# Fitting an antibody to a charged patch on YusI

How do you grip a surface crowded with lysine and arginine? Their charges are comfortable in water, so a binder that covers them must offer polar partners in return, while also accommodating the greasy methionines nearby. That was the problem posed by this site on YusI, an uncharacterized protein from Bacillus subtilis.

The target sequence: MSLTFYWYPKCGTCRKAKKWLEEHGKEINEIHIAEQPPSKEELKALYEKSGLDLKKFFNTSGMKYRELNLKEKLYHMSEDEQLELLASDGMLIKRPLTTDGEKVTVGFKEDQFEENWA

The starting antibody Fv: VH: QVQLVESGGGVVRPGRSLRLSCAASGFTLSSYDLNWVRQAPGKGLEWVAYIGDLGSDTYYRDSVKGRFTISRDDSKNTLYLQMNSLRTEDTAVYYCARDLIIFPGLIDDSDGMDVWGLGTTVTVSS VL: DIVMTQSPLSLSVTPGEPASISCRSSQSLYLSIGLYALDWYLQKPGHSPQLLIYLASKRNSGVPDRFSGSGSGTEYTLKISRVEAEDVGVYYCMQDLVLPATFGQGTKLEIK

Every structure and binding effect here was predicted by a model, and none was measured. Binder residues are marked heavy or light and numbered sequentially along each chain; unmarked residues belong to the target. Each mutant was built from, and compared with, the best design so far, which I'll call the reference.

## 1. Heavy 107

For the mutant with heavy I to D at position 107, predicted affinity was higher than for the starting design. The isoleucine, in CDR-H3, had rested against G62, whereas the aspartate only grazed N59, S61 and G62. Heavy S56 also lost its hydrogen bond to K19. A small polar group may have suited this polar loop, though the contacts did not explain the gain. This became the reference.

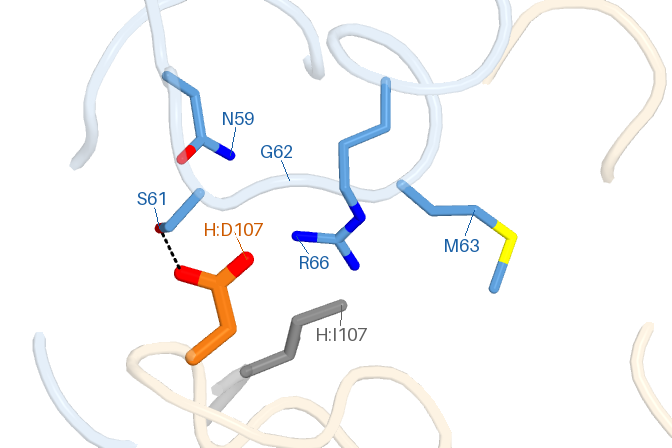
Heavy I to D at position 107 beside N59, S61 and G62, with the old side chain gray, the new one orange and target residues blue. Only one of the repeated predictions is pictured each time, with dashes for its possible hydrogen bonds; the text goes by what most predictions agree on, which may be fewer bonds.

## 2. Heavy 106 and 107, light 96

Swap in heavy L to G at position 106, heavy D to Y at position 107 and light D to S at position 96, and the result was a weaker predicted binder. The tyrosine lay against T13, N59 and R95, but light S96 gave up the salt bridge to K10, and heavy D57 lost its bridge to R15. Although heavy D53 picked up R15, those losses probably outweighed the added packing.

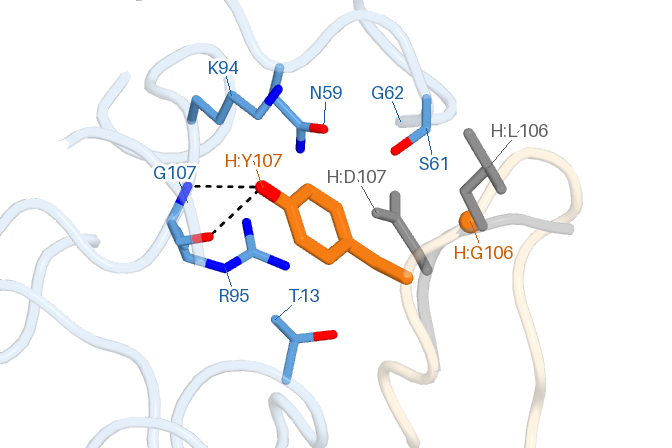
Heavy D to Y at position 107 and L to G at position 106, near T13, N59 and R95.

## 3. Light 33 and 97

So here was the deal with light I to F at position 33 plus light L to Q at position 97: predicted binding was far worse. In the reference, light I33 had hydrogen-bonded through its backbone to K64 and D89, and light L97 had leaned on H32 and E35. The mutant could not be placed reliably, so crowding by the ring and loss of nonpolar packing remained guesses.

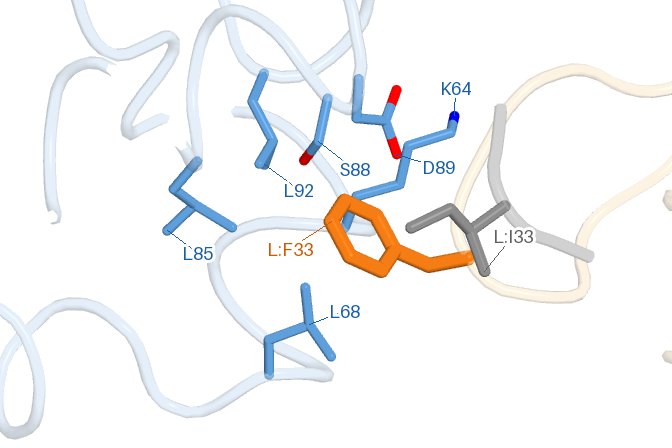
Light I to F at position 33, near K64 and D89.

## 4. Heavy 56, 106 and 108

Together, the heavy swaps S to N at position 56, L to G at position 106 and D to Y at position 108 greatly weakened predicted binding. No trustworthy complex emerged. The serine and leucine had hardly met the target, but heavy D108 had sat against G12 and hydrogen-bonded to T13. A bulky ring there was a plausible, unproven culprit.

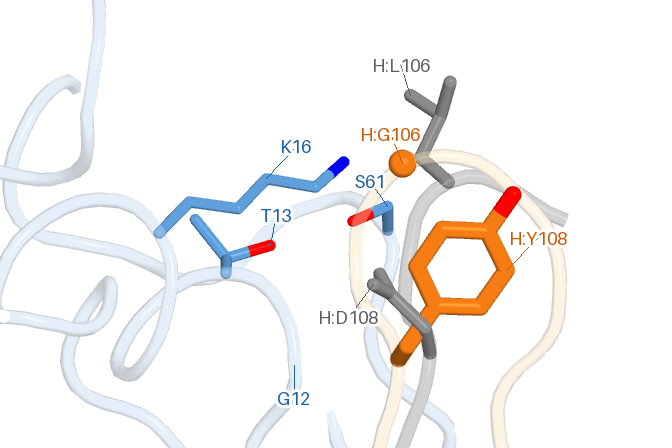
Heavy D to Y at position 108 and L to G at position 106, near G12, T13 and S61.

## 5. Heavy 53

With heavy D to S at position 53, computed affinity was similar to that of the reference. This CDR-H2 aspartate had formed a salt bridge with K16, and the serine made no lasting contact. Perhaps the bridge had only just repaid the cost of shedding water. The swap was not kept.

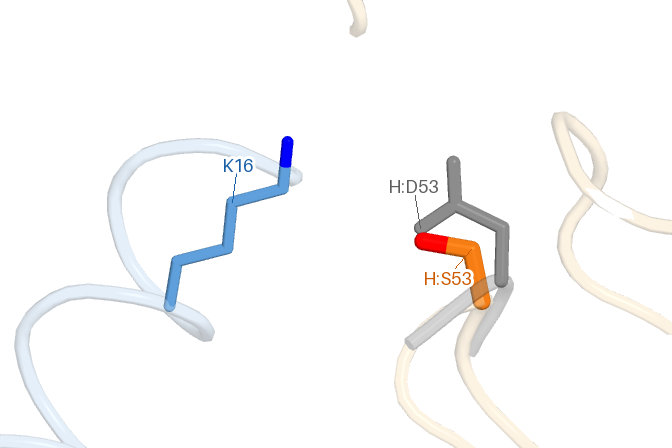
Heavy D to S at position 53, with K16.

## 6. Heavy 57 and 106, light 30

Swapping in heavy D to Y at position 57, heavy L to T at position 106 and light Y to K at position 30 gave a much weaker predicted binder. Its placement was uncertain. Heavy D57 had paired with R15, while the other two residues had only brushed the surface, so losing that charge was a reasonable suspect.

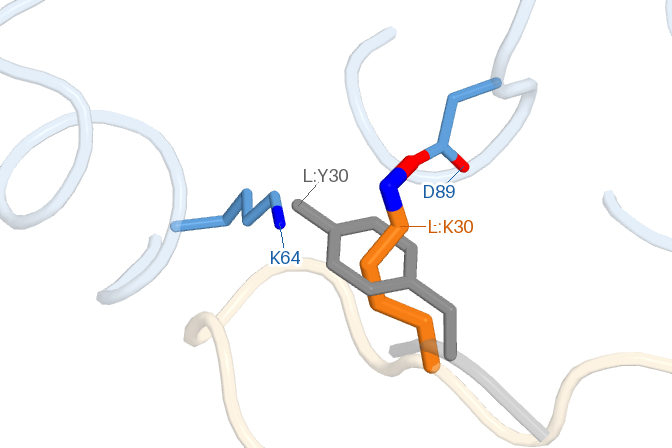
Light Y to K at position 30 near K64 and D89, with the reference overlaid on the mutant.

## 7. Heavy 57 and 106, light 99

Here was the story for heavy D to E at position 57, heavy L to H at position 106 and light L to V at position 99: modelled binding was far worse. Glutamate kept the charge that had faced R15 but lengthened its reach, and valine shortened the side chain that had covered P9. Without a dependable structure, the cause stayed open, but preserving the acid did not protect this combination.

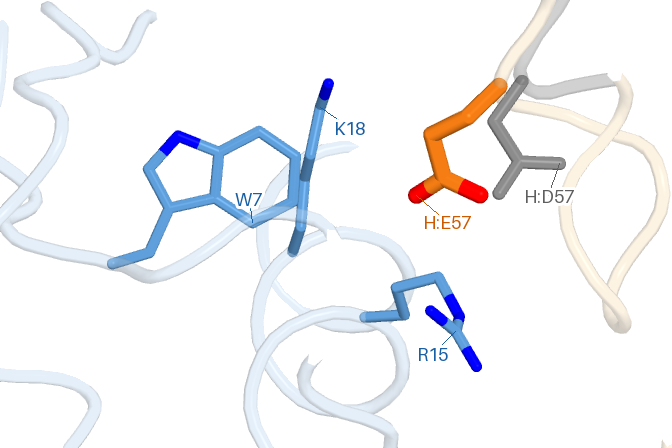
Heavy D to E at position 57 near R15 and K18, with the reference overlaid on the mutant.

## 8. Heavy 99 and 109, light 99

Heavy D to Y at position 99, heavy D to S at position 109 and light L to W at position 99 sharply weakened predicted binding. These swaps removed acids that had paired with K10 and R95, and enlarged the residue beside P9. Any of them could have hurt, and the model found no convincing arrangement.

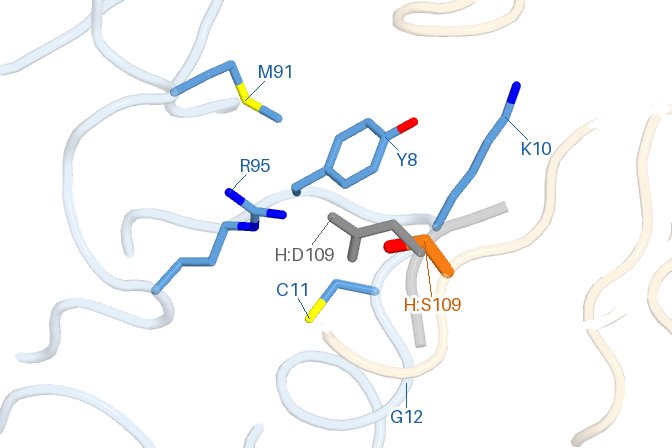
Heavy D to S at position 109, near Y8, C11 and R95.

## 9. Light 27

For light Q to R at position 27, expected affinity was about level with the reference. A hydrogen bond from CDR-L1 to E35 became a salt bridge, while heavy-chain contacts shifted, including the loss of heavy Y59 against R15. The new charge pair brought no evident net benefit, and the reference stood.

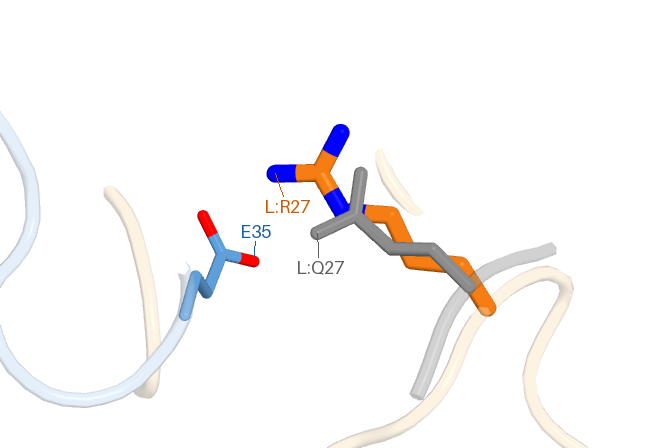
Light Q to R at position 27, with E35.

## 10. Heavy 110

Swap in heavy S to D at position 110, and the antibody ended up a far weaker predicted binder. The serine had shared a backbone-to-backbone hydrogen bond with K10, and the mutant had no reliable docking position. Why would an acid fail beside a lysine? Heavy D99 and light D96 already paired with K10, so another carboxylate may have repelled its neighbours.

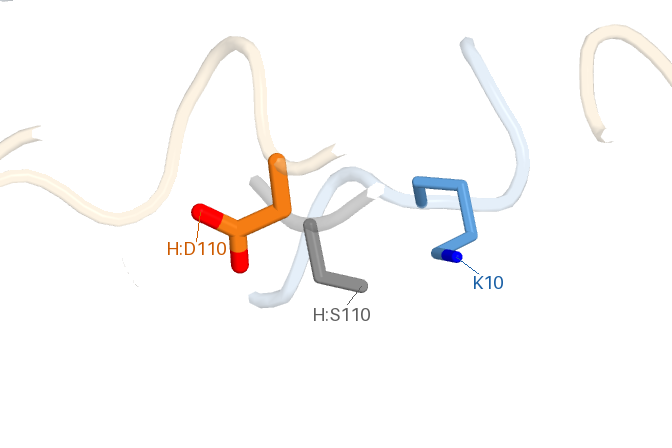
Heavy S to D at position 110, with K10.

## 11. Heavy 56 and 110, light 97

So here was the deal with heavy S to G at position 56, heavy S to T at position 110 and light L to F at position 97: predicted binding was better. Heavy G56 still only skimmed K19, heavy T110 kept the backbone bond to K10, and light F97 kept the contacts with H32 and E35.

The ring may have fitted the histidine better, but no swap was tested alone, and hydrogen bonds to Y8 and E35 disappeared elsewhere. All three swaps entered the reference.

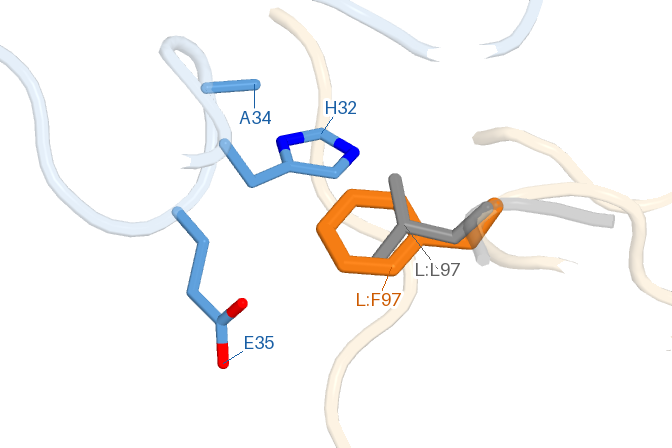
Light L to F at position 97, near H32, A34 and E35.

## 12. Heavy 110, light 96

Heavy T to Y at position 110 with light D to S at position 96 weakened computed binding. The backbone bond to K10 survived, but the light-chain salt bridge to it vanished, as did the bridge from heavy D57 to R15. Mutant 2 had lost the same pairs, which suggested that they mattered.

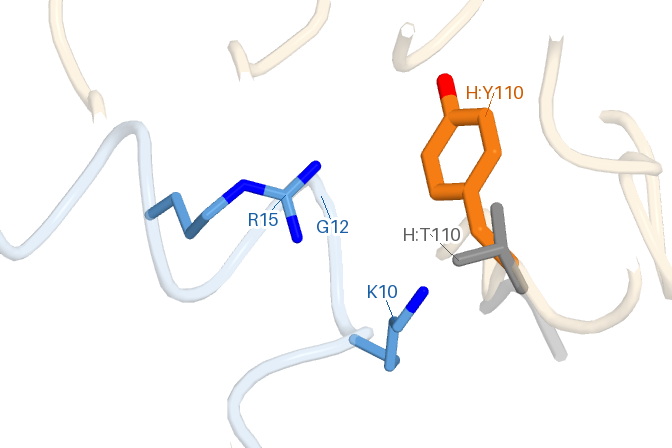
Heavy T to Y at position 110, near K10, G12 and R15.

## 13. Heavy 104, 105 and 110

With the heavy swaps P to I at position 104, G to F at position 105 and T to Y at position 110, predicted affinity was lower. Where the proline and glycine had made no steady contact, isoleucine now met M63, and phenylalanine met N59, K64 and M91. But heavy F103 left M63, and heavy Y50 and Y59 left R15. Reshaping CDR-H3 apparently cost more than it gained.

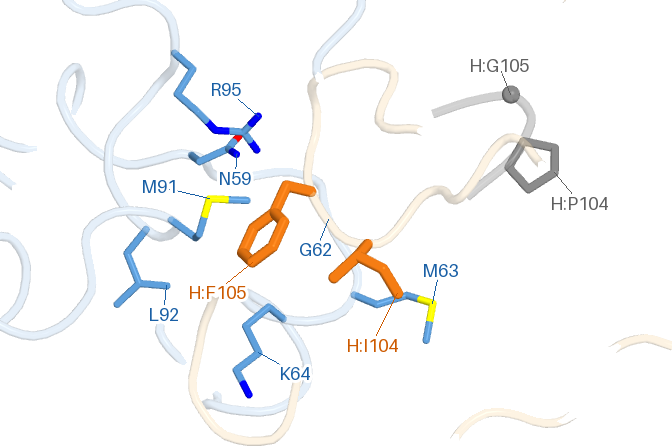
Heavy G to F at position 105 and P to I at position 104 near M63, K64 and M91, with the reference overlaid on the mutant.

## 14. Heavy 55 and 106

Swapping in heavy G to V at position 55 and heavy L to G at position 106 gave a stronger predicted binder. Valine kept the backbone bond to K19 and added packing against K16 and K19, whose long carbon stems can suit a nonpolar neighbour. The backbone bond from heavy 106 moved from S61 to T13, and heavy D107 gained hydrogen bonds to N59 and S61.

That glycine had also appeared in two losing mutants, so its own contribution was unclear. Both swaps were kept.

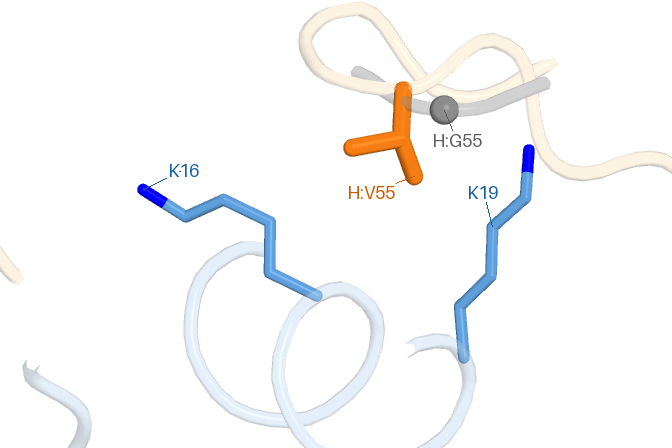
Heavy G to V at position 55, with K16 and K19.

## What the predictions favored

Mutant 14 was the best overall, predicted to bind far better than the start, with moderate confidence in its interface. It carried heavy V55, G56, G106, D107 and T110, plus light F97.

Its sequence: VH: QVQLVESGGGVVRPGRSLRLSCAASGFTLSSYDLNWVRQAPGKGLEWVAYIGDLVGDTYYRDSVKGRFTISRDDSKNTLYLQMNSLRTEDTAVYYCARDLIIFPGGDDDTDGMDVWGLGTTVTVSS VL: DIVMTQSPLSLSVTPGEPASISCRSSQSLYLSIGLYALDWYLQKPGHSPQLLIYLASKRNSGVPDRFSGSGSGTEYTLKISRVEAEDVGVYYCMQDFVLPATFGQGTKLEIK

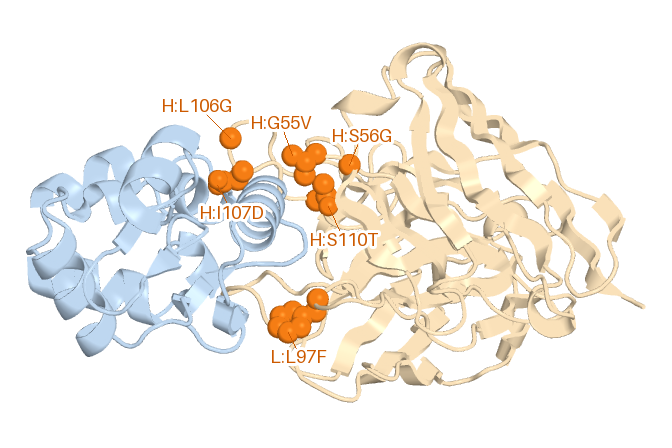
The whole final complex, with the target pale blue, the binder pale orange and side chains that differ from the start as orange spheres.

The predictions favored well-placed acids: heavy D99 and light D96 at K10, heavy D33 and D57 at R15, and heavy D109 at R95. Around these sat nonpolar and aromatic side chains, with heavy Y50 and Y59 on R15, heavy F103 and light L35 on M63, light L31 on Y8 and M91, light F97 on H32, and heavy V55 on K16 and K19.

Single swaps gave the clearest advice for predicted binding: prefer aspartate to isoleucine at heavy 107, and avoid it at heavy 110, where a small neutral residue served. Salt bridges to K16 and E35 looked optional. More tentatively, the combined swaps argued against disturbing the acids at K10, R15 and R95, or adding bulky rings to CDR-H3 at the expense of existing contacts.